# Designing a nanobody against a KTSC domain-containing protein

The surface this nanobody covers is a largely helical face of a KTSC domain-containing protein from Flavobacteriaceae, where hydrophobic side chains lie between charged ones. All structures and binding outcomes here are computational estimates, and none has been measured.

Target sequence: MRSILMLLLLFLASNNSFSQNYAIPLGTDKYLTCDELETLIVKKCELKYGWDDYELKSSFLEKIKLYSRHTSNFALVKMKDNDSYYVYCNISNDNFELFRVFIETGHNSGKLFNEYISPNKCDCK

Starting nanobody: QVQLQESGGGLVQAGDSLRLSCTTSGSTSRIKVTGWFRQAPGEEREFGASIVYDGKTYYADSVKGRFTISRDNAKNTVYLQMNSLKAEDTAVYYCAALVRLSSGSTDWYYYWGQGTQVTVSS

Predicted starting complex, target first:
């Protein structure tokens, strides 16, 4: 069953307080800058996996850290030409684990990042 | 449980081609990735090629352009076509299947075949 009213209610419910859906699993409905979001992820989430430049052997990736809180998965990614971390949100459990297993079995890290992490860049400022 | 049976290994000359097969049986619907790894004498096992359930493929730099991985779902078989073989391709080739243990699990496990010898003489 599909309903226009159901779609309208979903639209209205997501209008303001949930504009950054990824922040709600971190315990806030505030708008966050990317720096604030990074800080909150490090503070509130468990660091599950991490890889440095030596392990990634990539032309553009320097460091990747995968974080989890409850059912929510995040990544912090440092590129070689940028001092700031990029923040990735709402990574599915399957993509989270495939990425980890593929890195650990010698697959190309740049291709893996582009396939499993890059599409989930957080909408932050 | 997943069982893997490799075949197609042998002795060939440099420049030749060889096709390896990996037939899987058991709980094959849980297989997410099938791949080929290889181990030369005195070396660690290294990644060669893999194919994901959705058709995406990955290759080690050392074999890219010479090896092609493919799958026949009707036969539960993954192939490794190895062209322009070199002496340094000499190794035991292992088929491996990455399986999600259950639909709700975050635990994933590799099952390994027993390996097939490929020897490339110059």
């Amino acid at each position: 069953m599909r309903s226009i009213l159901m779609l309208l209610l979903l639209f209205l419910a997501s209008n303001n307080s949930f504009s950054q859906n990824y922040a709600i699993p971190l315990g806030t409905d505030k708008y966050l800058t990317c720096d604030e979001l990074e800080t909150l992820i490090v503070k509130k989430c468990e660091l599950k996996y991490g890889w440095d430049d030596y392990e990634l052997k990539s032309s553009f990736l320097e460091k990747i850290k995968l974080y989890s809180r409850h059912t929510s998965n995040f990544a912090l990614v440092k590129m070689k030409d940028n001092d700031s971390y990029y923040v990735y949100c709402n990574i599915s459990n399957d993509n989270f684990e495939l990425f980890r297993v593929f890195i650990e079995t010698g697959h190309n890290s740049g291709k893996l990042f582009n396939e499993y992490i890059s599409p989930n860049k957080c909408d932050c400022k | 449980q997943v069982q893997l049976q490799e075949s197609g290994g042998g002795l060939v000359q440099a420049g030749d081609s060889l096709r390896l097969s990996c037939t899987t049986s058991g709980s094959t619907s849980r297989i997410k990735v099938t791949g080929w790894f290889r181990q030369a004498p005195g070396e660690e096992r290294e990644f060669g090629a893999s194919i994901v359930y959705d058709g995406k493929t990955y290759y080690a730099d050392s074999v890219k352009g010479r090896f092609t991985i493919s799958r026949d779902n009707a036969k539960n078989t993954v192939y490794l076509q190895m062209n322009s073989l070199k002496a340094e391709d000499t190794a035991v080739y292992y088929c491996a299947a990455l399986v999600r243990l259950s639909s709700g699990s975050t635990d994933w496990y590799y099952y390994w075949g027993q390996g097939t010898q490929v020897t490339v003489s110059s």

Residues are numbered sequentially along each chain, without an antibody numbering scheme. At the start, the binder's CDR3 loop lies over the target's Asp94, Glu97, Leu98, Val101 and Thr105, while CDR2 meets Phe102, His107, Lys111, Leu112 and Glu115. Each step mutates the current lead, the best design so far, and is compared with it.

## Step 1: R100Y

Problem: The binder's Arg100, in CDR3, forms a salt bridge with the target's Asp94. What happens when R100Y puts a neutral aromatic side chain there?

Solution: Predicted affinity is lower, and the starting design stays in the lead. The variant has no reliable pose, so its contacts are unknown. Tyrosine can donate a hydrogen bond to aspartate but cannot offset its charge, which probably accounts for the loss.

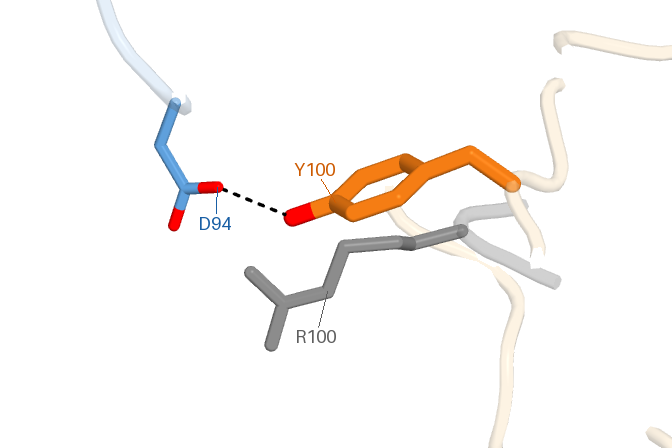
R100Y beside the target's Asp94, with the old side chain in gray, the new one in orange and target residues in blue. In every panel, a dashed line is a polar contact in that particular model; the description keeps to bonds found in a majority of the models.

## Step 2: V52D/T57I

Problem: In CDR2, the binder's Val52 rests against the target's Phe102, and Thr57 makes a backbone hydrogen bond with the target's Lys111. How does V52D/T57I fare?

Solution: The pair is predicted to diminish binding sharply and is dropped. No trustworthy complex emerges. Burying aspartate against a phenyl ring would be costly, whereas a backbone bond might survive a new side chain, but the two effects cannot be separated.

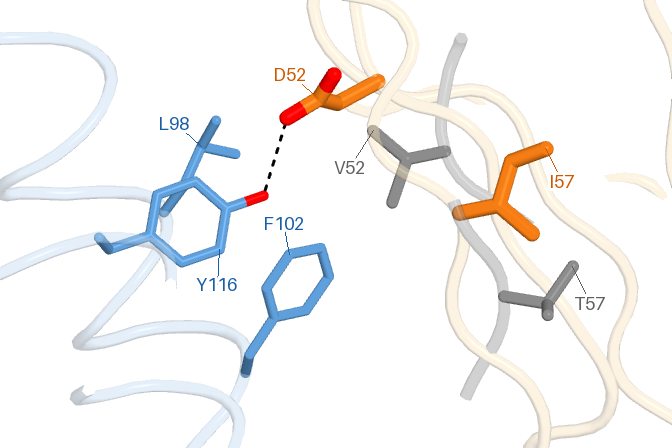
V52D/T57I with the target's Leu98, Phe102 and Tyr116.

## Step 3: K56N

Problem: The binder's Lys56, also in CDR2, lies along the target's Glu115 and pairs with its charge. What does K56N do?

Solution: The modelled interaction gets much weaker, so Lys56 stays. The binder's placement becomes uncertain. Asparagine is shorter and uncharged, so it probably gives up both the salt bridge and the packing of lysine's long chain.

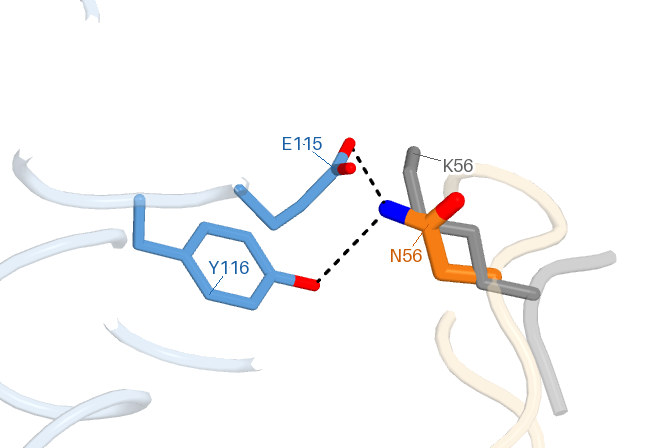
K56N near the target's Glu115 and Tyr116.

## Step 4: V33W/Y110S

Problem: The binder's Val33, in CDR1, touches the target's Phe102, while Tyr110, in CDR3, covers the target's Val101 and Thr105. What follows when V33W/Y110S enlarges one and shrinks the other?

Solution: This variant is far inferior by the score and is set aside. It has no dependable pose. Tryptophan may crowd Phe102, and serine may leave Val101 exposed; either or both could be responsible.

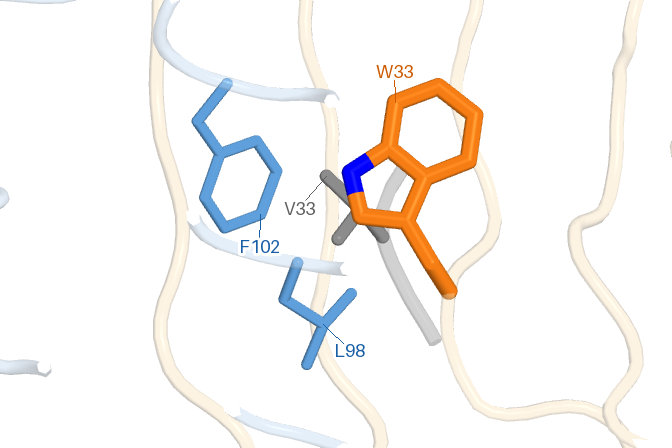
V33W, one mutation of the pair, with the target's Leu98 and Phe102.

## Step 5: K32L/Y110L

Problem: The binder's Lys32, in CDR1, only grazes the target's Asp94, and Tyr110 still sits on the target's Val101 and Thr105. How does K32L/Y110L, with leucine at both positions, compare?

Solution: Predicted affinity is far lower, and the lead is unchanged. The complex cannot be modelled with confidence. Removing a positive charge near Asp94 could matter even when direct contact is slight, but this step cannot assign the loss to either mutation.

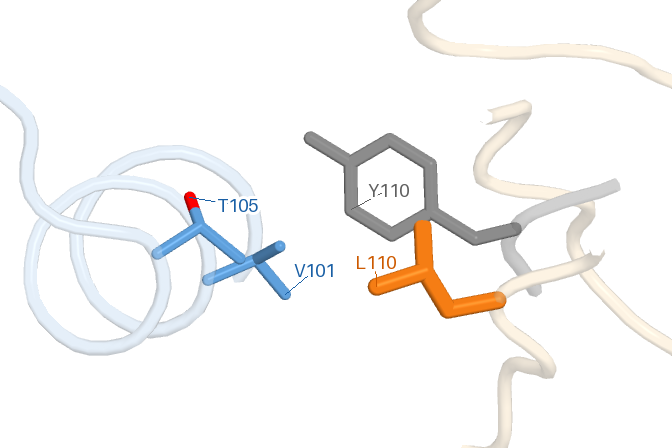
Y110L, one mutation of the pair, with the target's Val101 and Thr105.

## Step 6: L98F/S105H

Problem: In CDR3, the binder's Leu98 packs against the target's Val101, and Ser105 has no consistent contact with the target. What comes of L98F/S105H?

Solution: The pair is predicted to boost binding, and both mutations enter the current lead. The binder's Phe98 keeps the Val101 contact and also reaches the target's Thr105. Its His105 nestles against the target's Lys48, Asn93, Phe96 and Glu97, with hydrogen bonds to Ser68, Asn73 and Glu97.

The interface thus extends from the helices onto neighboring strands. Histidine plausibly suits this spot because its flat ring can pack while its nitrogens engage polar groups. Neither mutation is tried alone, so the credit belongs to the pair.

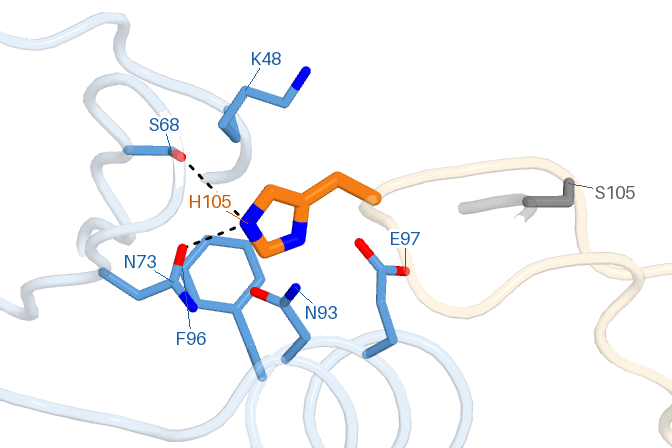
S105H, one mutation of the pair, with the target's Lys48, Ser68, Asn73, Asn93, Phe96 and Glu97, the old binder laid onto the new pose.

## Step 7: V52G/Y58S

Problem: The binder's Val52 and Tyr58, both in CDR2, contact the target's Phe102. Tyr58 also touches the target's His107, Lys111 and Tyr116, hydrogen bonding to the last. What is the effect of V52G/Y58S?

Solution: The combination is predicted to be highly damaging and is discarded. No clear binding pose remains. Together, glycine and serine probably strip away much of the nonpolar surface that covers Phe102.

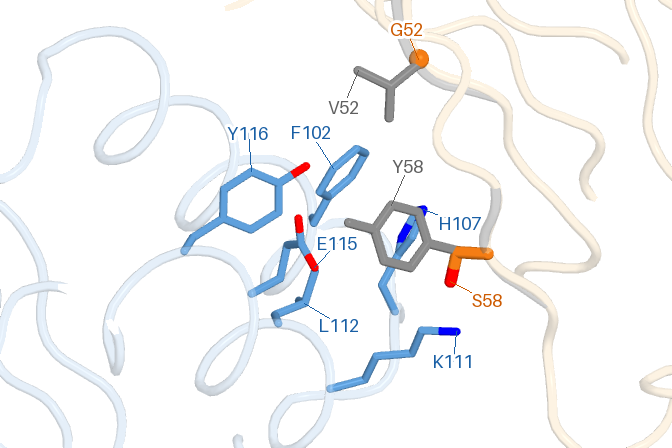
V52G/Y58S laid onto the earlier design's pose, with target residues including Phe102, His107, Lys111 and Tyr116.

## Step 8: Y58D/Y110F

Problem: The binder's Tyr58 spans the target's Phe102, His107, Lys111 and Tyr116, and Tyr110 now packs only against the target's Val101. How does Y58D/Y110F perform?

Solution: The modelled interaction gets far weaker, and neither mutation is kept. The pose is too uncertain to read. Y110F removes only a hydroxyl, while Y58D trades a broad ring for a short acid beside hydrophobic residues. That makes Y58D the likelier cause, though it is not isolated.

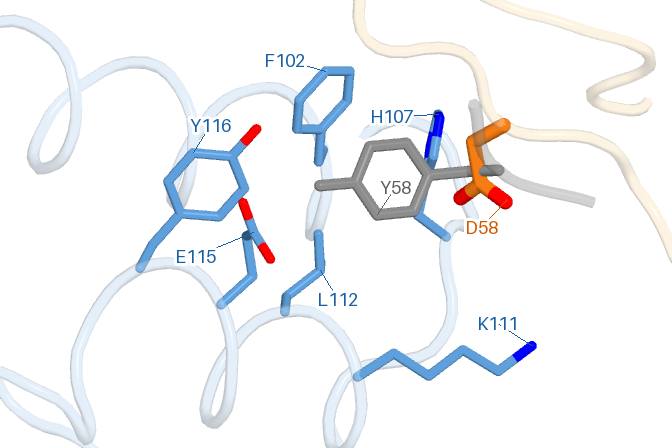
Y58D, one mutation of the pair, with target residues including Phe102, His107, Lys111 and Tyr116.

## Step 9: K56W/W108F

Problem: The binder's Lys56 forms its salt bridge with the target's Glu115. In CDR3, Trp108 hydrogen bonds to the target's Glu97 and packs against Glu97, Leu98 and Val101. What does K56W/W108F bring?

Solution: Predicted affinity is much lower, so the current lead stands. No convincing pose is found. Each mutation removes a partner for a glutamate: tryptophan lacks lysine's charge, and phenylalanine lacks tryptophan's hydrogen bond donor. Step 3 suggests that losing Lys56 could be enough by itself.

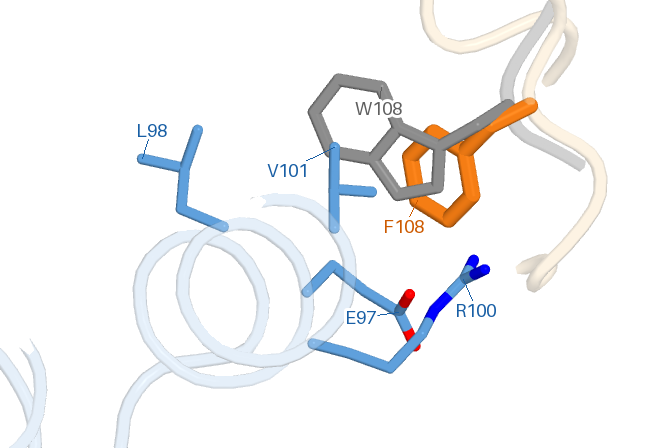
W108F, one mutation of the pair, laid onto the earlier design's pose with the target's Glu97, Leu98, Arg100 and Val101.

## Step 10: W108Y/Y110L

Problem: The binder's Trp108 lies across the target's Glu97, Leu98 and Val101, with a hydrogen bond to Glu97, and Tyr110 adjoins Val101. What happens with W108Y/Y110L?

Solution: This design is superior by the score and becomes the current lead. The binder's Tyr108 packs against the target's Asp94 and Glu97, hydrogen bonding to Asp94 and to the backbone of Asn93 and Asp94. Leu110 keeps the Val101 contact.

Nearby, the binder's Phe98 gains the target's Glu97 and Leu98 but leaves Thr105. The binder's Tyr58 and His105 lose their packing with the target's Tyr116 and Lys48, respectively. The new hydrogen bonds and repacking may outweigh those losses, though the two mutations share the credit. Leucine's acceptability here points toward K32L in step 5, but its surroundings have changed since then.

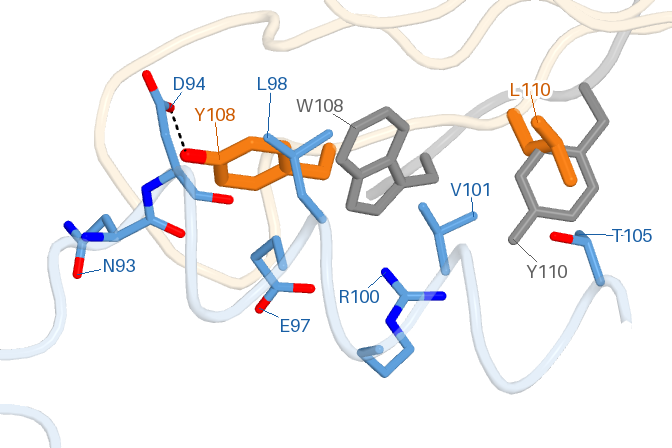
W108Y/Y110L with target residues including Asn93, Asp94, Glu97 and Val101.

## Step 11: S102G

Problem: The binder's Ser102, in CDR3, makes no lasting contact with the target. What does S102G, which removes its side chain, do?

Solution: The mutation is predicted to be advantageous and is carried forward. Gly102 has no regular target contact either, although the binder's Tyr58 picks up the target's Leu112. The contacts do not clearly explain the gain. Glycine may allow a backbone shape that helps the loop settle.

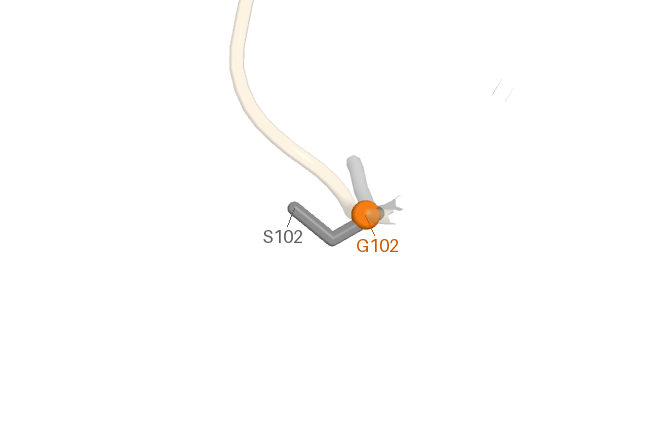
S102G, with no target residue close enough to be drawn.

## Step 12: Y108D

Problem: The binder's Tyr108 packs against the target's Asn93, Asp94 and Glu97 and hydrogen bonds to Asp94 and its backbone. How does Y108D compare?

Solution: Predicted affinity is far lower, and Tyr108 is retained. The variant cannot be placed reliably. Aspartate probably loses the ring's packing and the hydroxyl's bonds while bringing a negative charge toward two acidic residues.

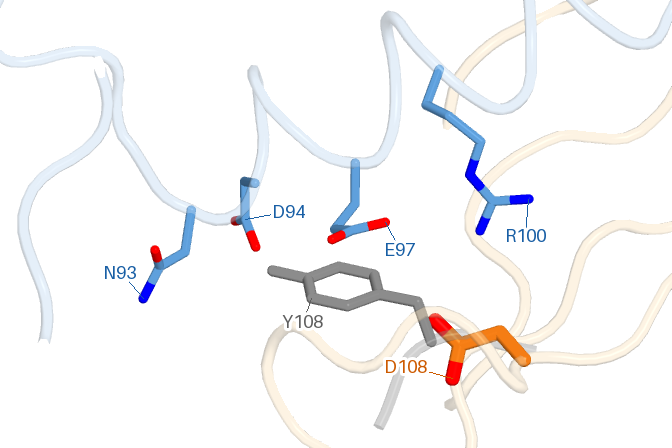
Y108D with the target's Asn93, Asp94, Glu97 and Arg100.

## Step 13: S50L/L110N

Problem: The binder's Ser50, in CDR2, touches and hydrogen bonds to the target's His107, while Leu110 rests on the target's Val101. What results from S50L/L110N?

Solution: The pair is predicted to diminish binding greatly and is left behind. Its pose is unresolved. Leucine cannot reproduce serine's side-chain hydrogen bond and may crowd His107, while asparagine is a polar partner for a nonpolar valine. Either mismatch could contribute.

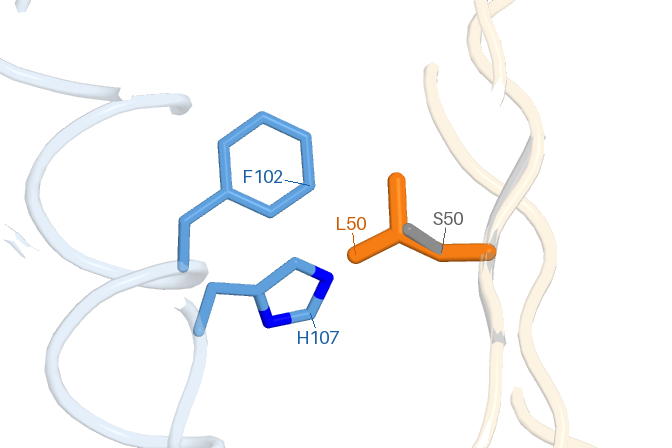
S50L, one mutation of the pair, laid onto the earlier design's pose with the target's Phe102 and His107.

## Step 14: F98I/L110K

Problem: The binder's Phe98 covers the target's Glu97, Leu98 and Val101, and Leu110 shares the Val101 contact. How does F98I/L110K fare?

Solution: The modelled interaction gets much weaker, leaving the current lead in place. No credible pose is available. Isoleucine may not span what the ring covers, and lysine brings a charge to a hydrophobic patch, but their separate effects are unknown.

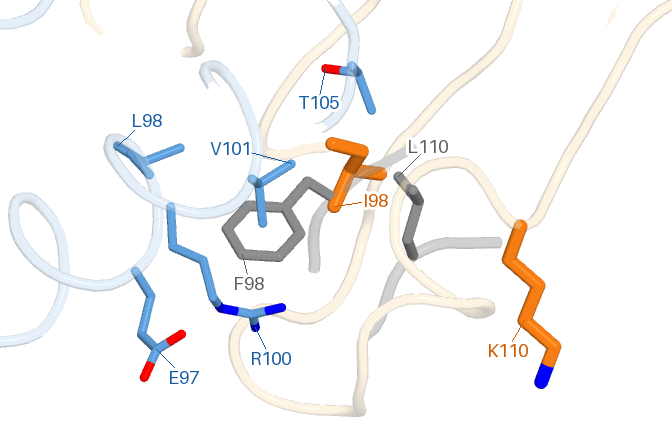
F98I/L110K with target residues including Glu97, Leu98 and Val101.

## Step 15: Y58R

Problem: The binder's Tyr58 now packs against the target's Phe102, His107 and Leu112. What does Y58R change?

Solution: The variant is inferior by the score, so Tyr58 stays. Arg58 still touches His107 and forms a salt bridge with the target's Glu115, but loses Phe102 and Leu112. An exposed charge pair, with a glutamate the binder's Lys56 already serves in the lead, seems a poor exchange for hydrophobic packing.

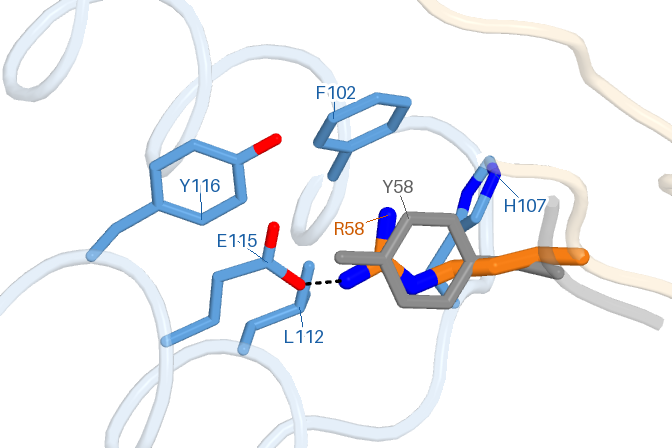
Y58R with the target's Phe102, His107, Leu112, Glu115 and Tyr116.

## What this target wants from a binder

The best design comes from step 11 and carries L98F/S102G/S105H/W108Y/Y110L, all in CDR3. Its predicted affinity is far higher than the starting design's, and its interface is modelled with confidence.

Final nanobody: QVQLQESGGGLVQAGDSLRLSCTTSGSTSRIKVTGWFRQAPGEEREFGASIVYDGKTYYADSVKGRFTISRDNAKNTVYLQMNSLKAEDTAVYYCAAFVRLGSGHTDYYLYWGQGTQVTVSS

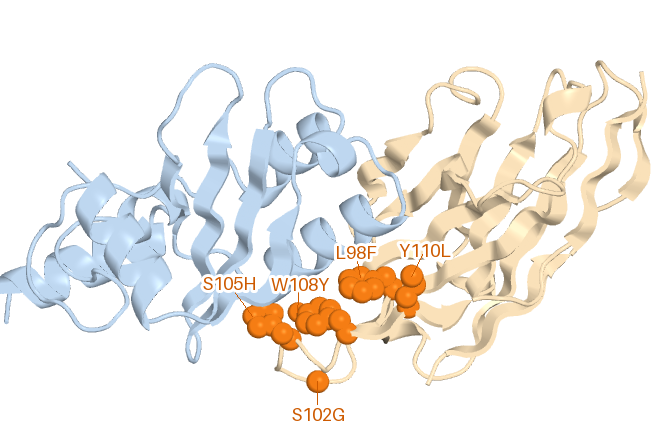
The final complex, with the target in pale blue, the binder in pale orange and side chains that differ from the start as orange spheres.

The predictions favor hydrophobic cover in the middle of this face. The binder's Val33, Val52 and aromatic Tyr58 surround the target's Phe102, while its Phe98 and Leu110 cover the target's Val101. Framework residues Phe37 and Phe47, never varied, add packing at the target's Thr105, Gly106 and His107.

Around that center, they favor matched polar groups. The binder's positive Lys32 and Arg100 pair with the target's Asp94, its Lys56 with Glu115, and its small Ser50 hydrogen bonds to His107. Rings that both pack and hydrogen bond suit the binder's positions 105 and 108: histidine toward the target's Ser68, Asn73, Asn93 and Glu97, and tyrosine toward Asp94. Glycine is preferred at binder position 102, for uncertain reasons.

The predictions argue against removing the binder's charges at 56 and 100, putting an acid at 108, or trading the ring at 58 for a charge. Small or charged replacements at 52, polar ones at 110 and bulk at 33 or 50 also look unfavorable, though those warnings rest only on paired mutations.